The chemical problem at this site was to cover a broad, mostly hydrophobic surface, built from helices and strands, while accommodating the charged side chains and backbone polar groups scattered through it. The target was a 2,4-diaminopentanoate dehydrogenase C-terminal domain-containing protein from the TACK group, and the binder was a 64-residue minibinder with three helices. All structures and binding changes came from computational prediction, with nothing measured in the lab.

Target sequence: MDHIEVTRMMNSAKRRIPFQKKIGTGLTKEEFMEKMKNKIITGHVGLYESISMIAAALGWKLDRIEEFDPEPVIADRDLETPYTKVPKGHVAGLKSIAKGYMNKKEVIVLNFVAYAHVPEEYDEIIIKGEPNIHEKIIGGVHGDIGTVAMVVNAIPKVLNAEPGLLTMKDIALPSAAVEDMRIYVA

Starting binder: GDDFFDDDDEDSKKIKKLAKKLLKSKSKIKKAAAVILIIIAAYFASPEGKKAIIKVMEKILKSS

The binder's second helix lay across the site, flanked by the first and third. Every substitution was made in the binder, and each mutant was built on the running best, initially the starting design. Substitutions came in groups, so their individual effects could only be inferred.

## Mutant 1: positions 29 and 43

Ile29Val + Tyr43Phe altered the second helix. Ile29 had rested on target Pro156, while Tyr43 had sat among target Val6, Arg8, Leu47 and Leu110, hydrogen bonding to the backbone of Asn111 and Phe112.

Carrying both, the binder was predicted to bind better, and it became the running best. Val29 added target Leu159, and Phe43 kept the same neighbors without the hydrogen bonds. In this largely nonpolar pocket, the hydroxyl may not have repaid the cost of shedding water.

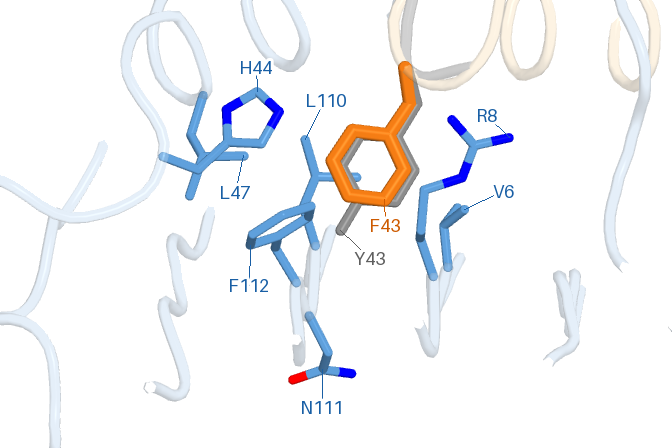
Tyr43Phe beside target Val6, Arg8, Leu47 and Leu110, with the old side chain gray, the new one orange and target residues blue. Only one of the repeated predictions is pictured each time, with dashes for its possible hydrogen bonds; some don't hold up in repeat predictions, and the text doesn't count them.

## Mutant 2: positions 20, 43 and 52

In Lys20Leu + Phe43Asn + Ala52Val, Lys20 had touched target Ala57, Phe43 had filled its pocket, and Ala52 had lain against target Ile145.

With these substitutions, predicted binding was far poorer. Leu20 only grazed target Ala56, Val52 shifted to target Val148, and Asn43 retained just target Val6 and Leu110. A small polar amide probably left the pocket underfilled.

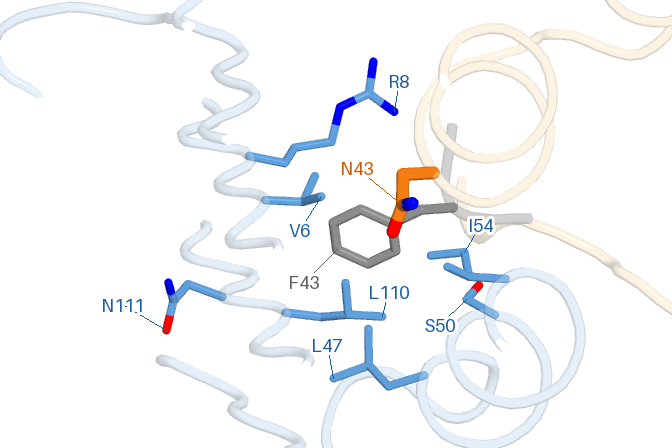
Phe43Asn among target Val6, Arg8, Leu47 and Leu110.

## Mutant 3: positions 32 and 60

Ala32Gln + Ile60Leu replaced an alanine against target Leu159 and a third-helix isoleucine that brushed target Val152.

The computed outcome was essentially no change, and the running best stayed. Gln32 also reached target Pro131, while Leu60 found no lasting partner. The substitutions may have been neutral or may have offset each other.

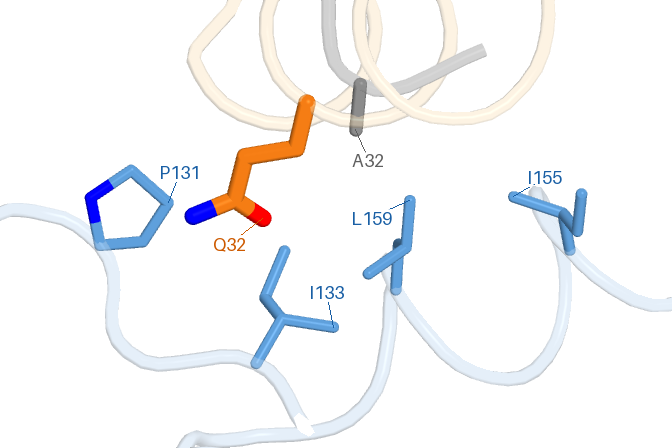
Ala32Gln near target Pro131 and Leu159.

## Mutant 4: positions 33, 36 and 41

Ala33Val + Ile36Val + Ala41Val fell within the second helix. Ala33 had skimmed target Val152 and Ile155, Ile36 had packed against target Ile125, Ile133 and Ile155, and Ala41 had grazed target Met53.

Carrying these valines, the binder was expected to bind far worse. Val33 and Val41 pressed closer to their partners, but Val36 kept only target Ile155, and binder Ser12 and Ile15 left target Met53. Shortening position 36 probably sacrificed packing, while Val41 may have displaced the first helix.

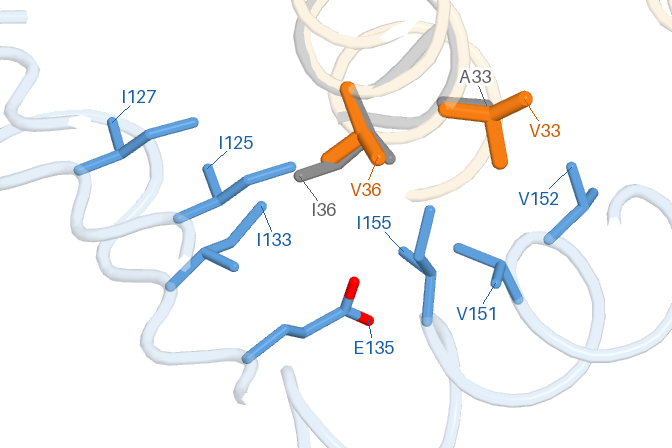
Ile36Val and Ala33Val beside target Ile125, Ile133, Val152 and Ile155.

## Mutant 5: positions 41 and 52

Ala41Lys + Ala52Lys replaced the alanines near target Met53 and Ile145, respectively.

With both lysines, binding was predicted to be much poorer. Lys52 traded target Ile145 for a hydrogen bond to the backbone of target Gly143. Lys41 lay on target Met53, which again lost binder Ser12 and Ile15, suggesting little spare room at position 41.

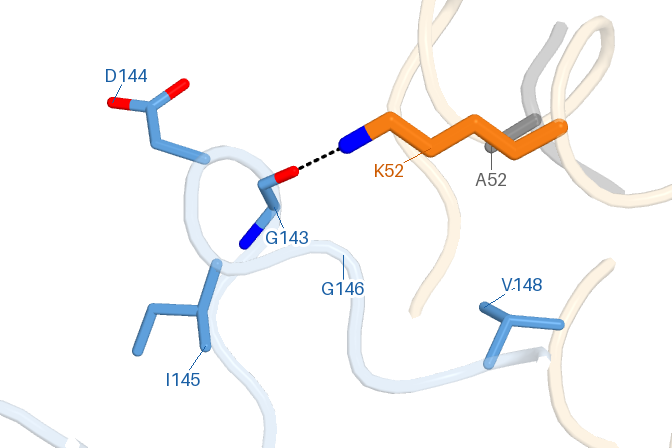
Ala52Lys near target Gly143, Asp144 and Ile145.

## Mutant 6: positions 12 and 52

Ser12Met + Ala52Asn changed a first-helix serine on target Met53 and the alanine on target Ile145.

The modelled outcome was a decline. Asn52 kept target Ile145, added Asp144 and hydrogen bonded to the Gly143 backbone. Met12 touched target Met53, but binder Ile15, Lys16 and Ala42 no longer did. The longer side chain may have crowded out its neighbors.

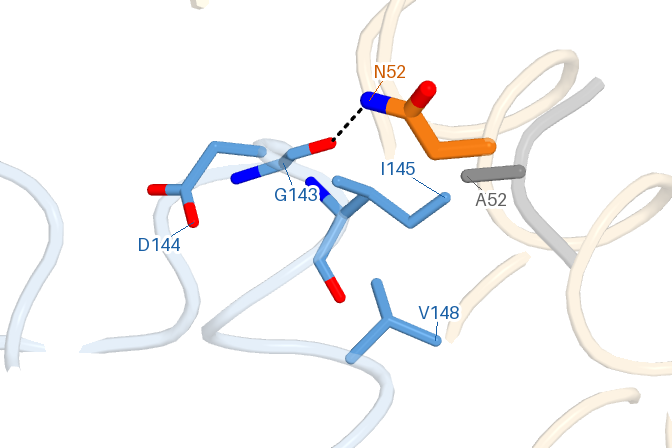
Ala52Asn beside target Gly143, Asp144 and Ile145.

## Mutant 7: positions 38, 44 and 59

Before Ile38Thr + Phe44Ile + Lys59Leu, Ile38 had touched target Met53 and Ala57. Phe44 had spread over target Val6, Thr7, Arg8, Asp123, Ile125 and Val141, and Lys59 had lacked a steady partner.

Carrying all three, the binder was predicted to bind better and became the running best. Thr38 added target Ile54, while Leu59 stayed free. Ile44 packed only against target Asp123 and Val141, but its backbone hydrogen bonded to target Arg8. A compact side chain may have fitted this partly polar edge more comfortably.

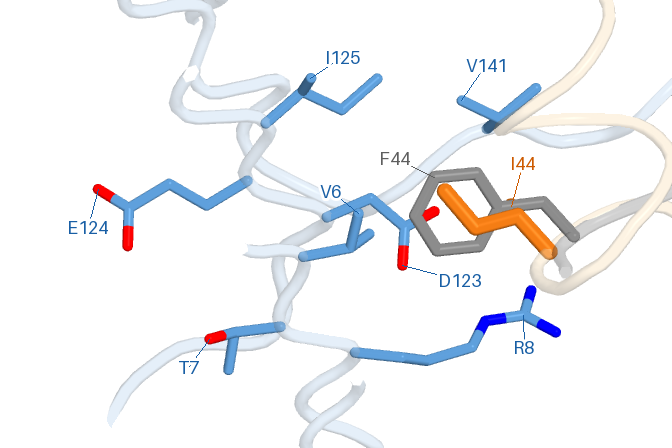
Phe44Ile beside target Arg8, Asp123, Ile125 and Val141.

## Mutant 8: positions 5, 28 and 42

In Phe5Val + Lys28Ala + Ala42Arg, Phe5 had made no steady contact, and Lys28 had brushed target Glu130 and Leu159. Ala42 had nestled against target Ser50, Met53 and Ile54, its backbone hydrogen bonding to Ser50.

With these substitutions, binding was expected to be far poorer. Val5 and Ala28 made only glancing contacts. Arg42 lost target Ile54 and the hydrogen bond, and binder Ser12 and Ile15 left target Met53. Arginine was probably too large for this close approach between helices.

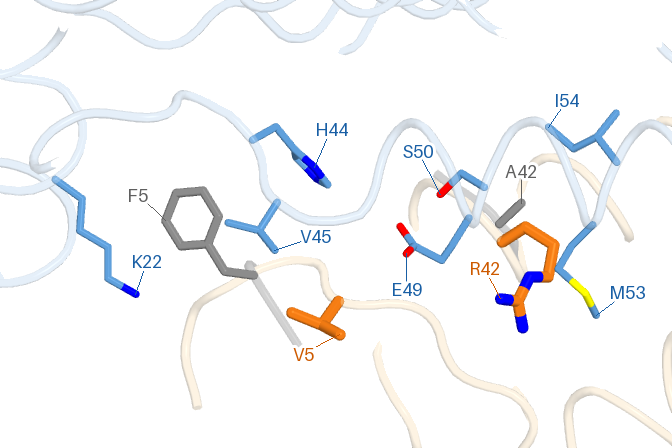
Ala42Arg and Phe5Val with target Val45, Ser50, Met53 and Ile54.

## Mutant 9: positions 2 and 43

Asp2Gln + Phe43Tyr changed a loop residue with no steady contact and restored the hydroxyl to the ring beside target Leu47 and Leu110.

The predicted outcome was a decline. Gln2 stayed unengaged, and Tyr43 regained its hydrogen bonds to the target backbone. However, the binder shifted, losing contacts with target Ile145, Val152 and Ile155 while gaining others. Together with mutant 1, this suggested that phenylalanine suited the pocket better.

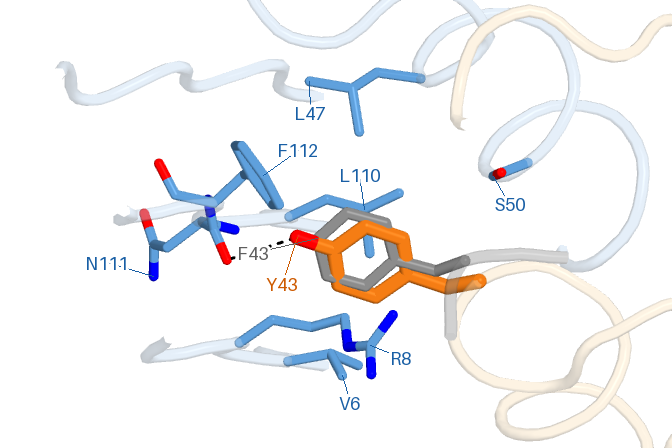
Phe43Tyr among target Leu47, Leu110, Asn111 and Phe112.

## Mutant 10: positions 39 and 44

Ile39Glu + Ile44Trp replaced Ile39, lodged among target Ile4, Val6, Ile54 and Ile125, and Ile44, beside target Arg8, Asp123 and Val141.

Carrying this pair, the binder was predicted to bind far worse. Its placement was too uncertain to assign contacts. Burying a carboxylate among hydrocarbons would be costly, and tryptophan may also have been too bulky.

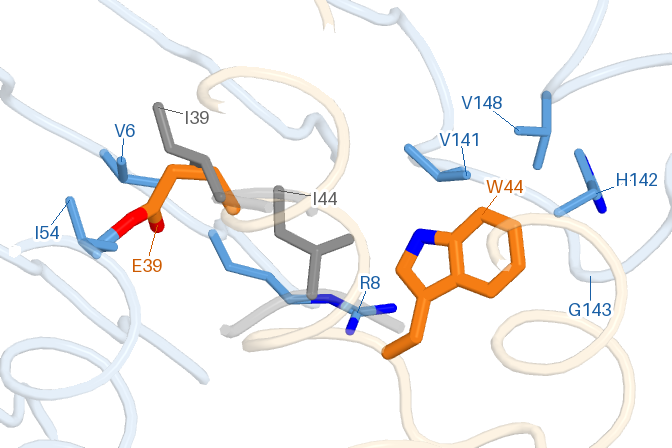
Ile39Glu and Ile44Trp with target Val6, Arg8, Ile54 and Val141.

## Mutant 11: positions 4, 28 and 60

In Phe4His + Lys28Gln + Ile60Leu, Phe4 had lacked a steady partner, Lys28 had skimmed target Glu130 and Leu159, and Ile60 had grazed target Val152.

With these substitutions, predicted binding was better, making this the running best. His4 remained free and Gln28 brushed target Leu159, while Leu60 settled onto target Val152. Leucine's shape may have helped, although it had brought no gain in mutant 3, so the contacts offered only a partial explanation.

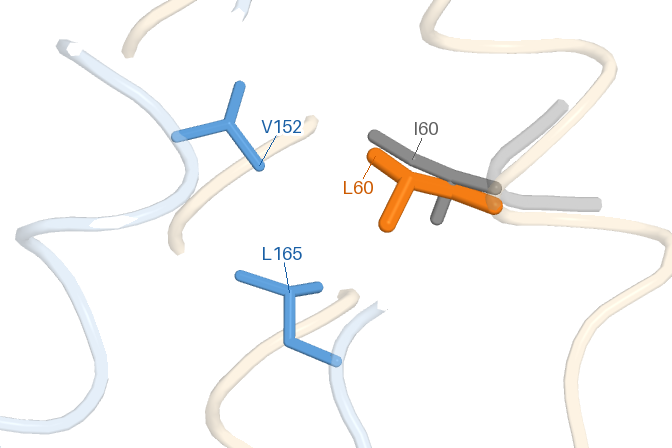
Ile60Leu near target Val152 and Leu165.

## Mutant 12: positions 39 and 60

Ile39Leu + Leu60Phe changed the isoleucine in the target's Ile4, Val6, Ile54 and Ile125 cluster, and the leucine on target Val152.

The computed outcome was a decline. Leu39 exchanged target Ile125 for Ile127, and Phe60 stayed on target Val152. Both remained hydrophobic, so shape was the likelier cause.

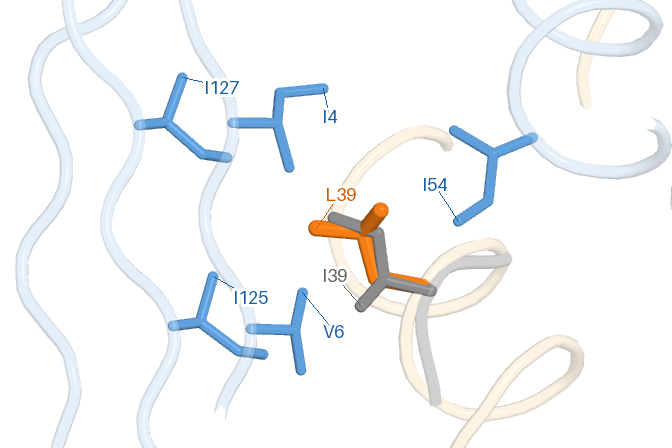
Ile39Leu among target Ile4, Val6, Ile54, Ile125 and Ile127.

## Mutant 13: positions 12 and 42

Ser12Thr + Ala42Thr enlarged two residues touching target Met53, with Ala42 also against target Ser50 and Ile54.

Carrying both threonines, the binder was expected to bind far worse. The contacts were unchanged and did not explain this. Crowding was plausible, since larger residues at each position had also accompanied earlier declines.

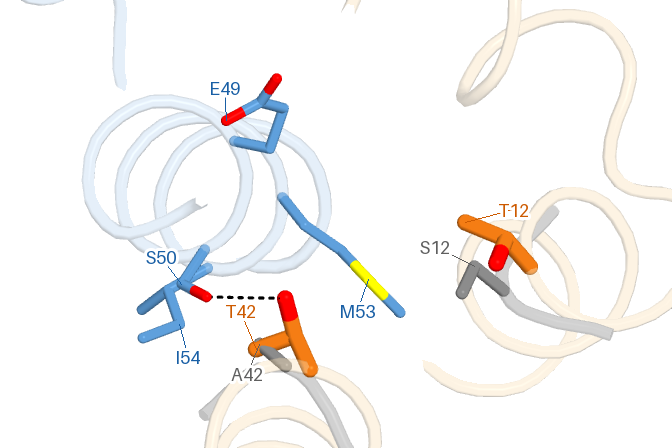
Ala42Thr and Ser12Thr beside target Ser50, Met53 and Ile54.

## Mutant 14: positions 44 and 60

Ile44Phe + Leu60Ile restored two starting residues. Ile44 had touched target Arg8, Asp123 and Val141, and Leu60 had rested on target Val152.

With both reversions, binding was predicted to be poorer. Phe44 spread across more of the target and kept the backbone hydrogen bond to target Arg8, so that bond alone could not explain a preference for isoleucine. Ile60 loosened from target Val152, which may have contributed.

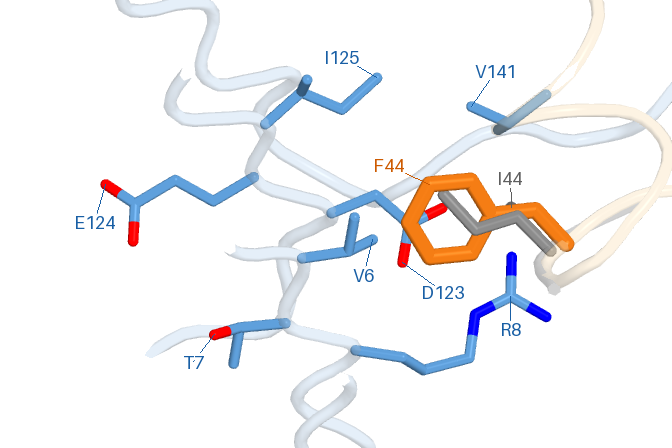
Ile44Phe beside target Val6, Arg8, Asp123, Ile125 and Val141.

## Mutant 15: positions 35, 39 and 44

In Val35Leu + Ile39Trp + Ile44Glu, Val35 had touched target Met1 and Ile127, Ile39 had occupied its hydrophobic cluster, and Ile44 had lain by target Arg8 and Asp123.

The modelled outcome was a steep decline, with no reliable placement of the binder. Tryptophan probably overfilled the cluster, and glutamate may have been repelled by target Asp123.

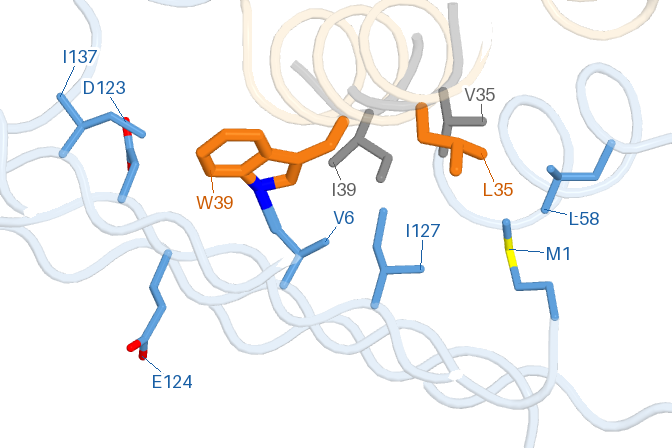
Ile39Trp and Val35Leu with target Met1, Val6, Leu58 and Ile127.

## Mutant 16: positions 39 and 44

Ile39Leu + Ile44Arg again replaced the isoleucines facing the target's hydrophobic cluster and its Arg8 edge.

Carrying these, the binder was predicted to bind far worse. Leu39 kept the same partners, but Arg44 brought positive charge close to target Arg8. The backbone hydrogen bonds from position 44 to target Arg8 and from binder Gly49 to target Gly143 disappeared. Repulsion likely explained why the decline exceeded that of mutant 12, which also carried Leu39.

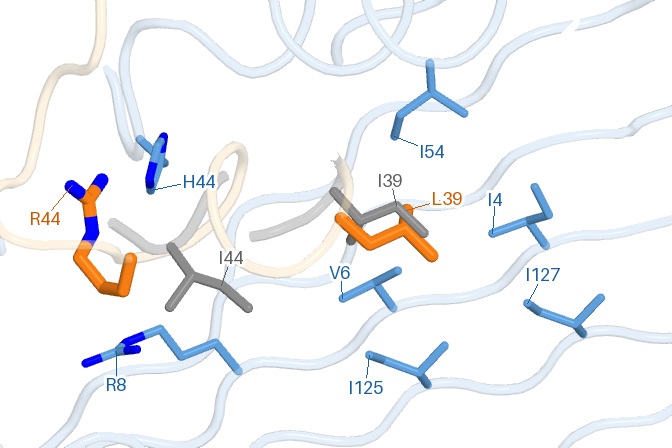
Ile39Leu and Ile44Arg with target Val6, Arg8, Ile54 and Ile125.

## Mutant 17: positions 3, 16 and 33

In Asp3Met + Lys16Arg + Ala33Leu, Asp3 had grazed target Phe19, Lys16 had lain on target Met53, and Ala33 had skimmed target Val152 and Ile155.

With these substitutions, binding was expected to be far poorer. Met3 gained a patch including target Phe19, His44 and Phe112, Arg16 kept target Met53, and Leu33 pressed against target Val151 and Ile155. Meanwhile, binder Leu37 left target Val152, binder Lys55 left target Ile145, and the Gly49 hydrogen bond broke. Leu33 may have wedged the surfaces apart.

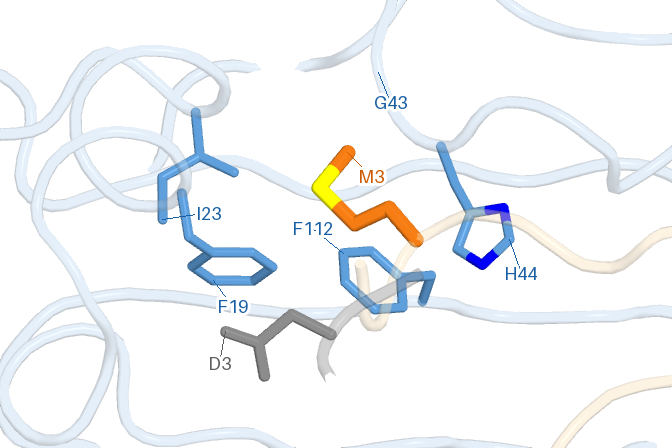
Asp3Met near target Phe19, His44 and Phe112, with the old binder laid onto the new pose.

## What this target wants from a binder

The overall best was mutant 11, with a confidently modelled interface and far better predicted binding than the start. It carried Phe4His + Lys28Gln + Ile29Val + Ile38Thr + Tyr43Phe + Phe44Ile + Lys59Leu + Ile60Leu.

Final binder: GDDHFDDDDEDSKKIKKLAKKLLKSKSQVKKAAAVILTIIAAFIASPEGKKAIIKVMELLLKSS

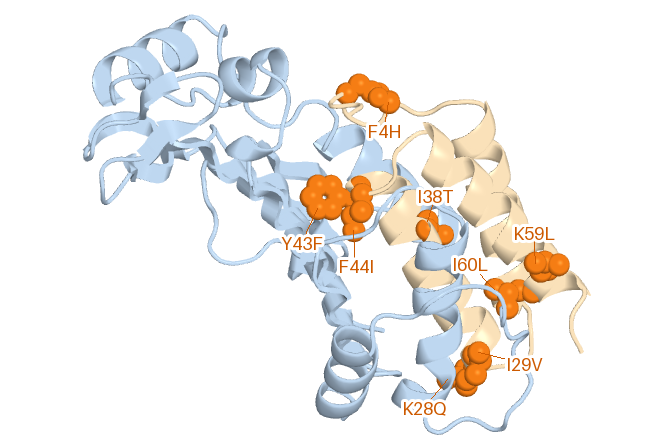
The final complex, with the target pale blue, the binder pale orange and side chains that differ from the start as orange spheres.

The predictions favored a closely fitted, hydrophobic second helix: Phe43 in the pocket by target Leu47 and Leu110, Ile39 among target Ile4, Val6, Ile54 and Ile125, and Ile36 against target Ile133 and Ile155. Beside target Arg8 and Asp123, they favored compact, uncharged Ile44. The third helix contributed Gly49, hydrogen bonded to target Gly143, and nonpolar packing along target Ile145, Val148 and Val152, with a tentative preference for Leu60.

They also favored keeping binder Ser12, Ala33, Ala41, Ala42 and Ala52 small. Although no substitution was tested alone, the predictions argued against enlarging those residues, placing charge or bulk at binder positions 39 and 44, or adding contacts at the expense of the existing hydrophobic fit.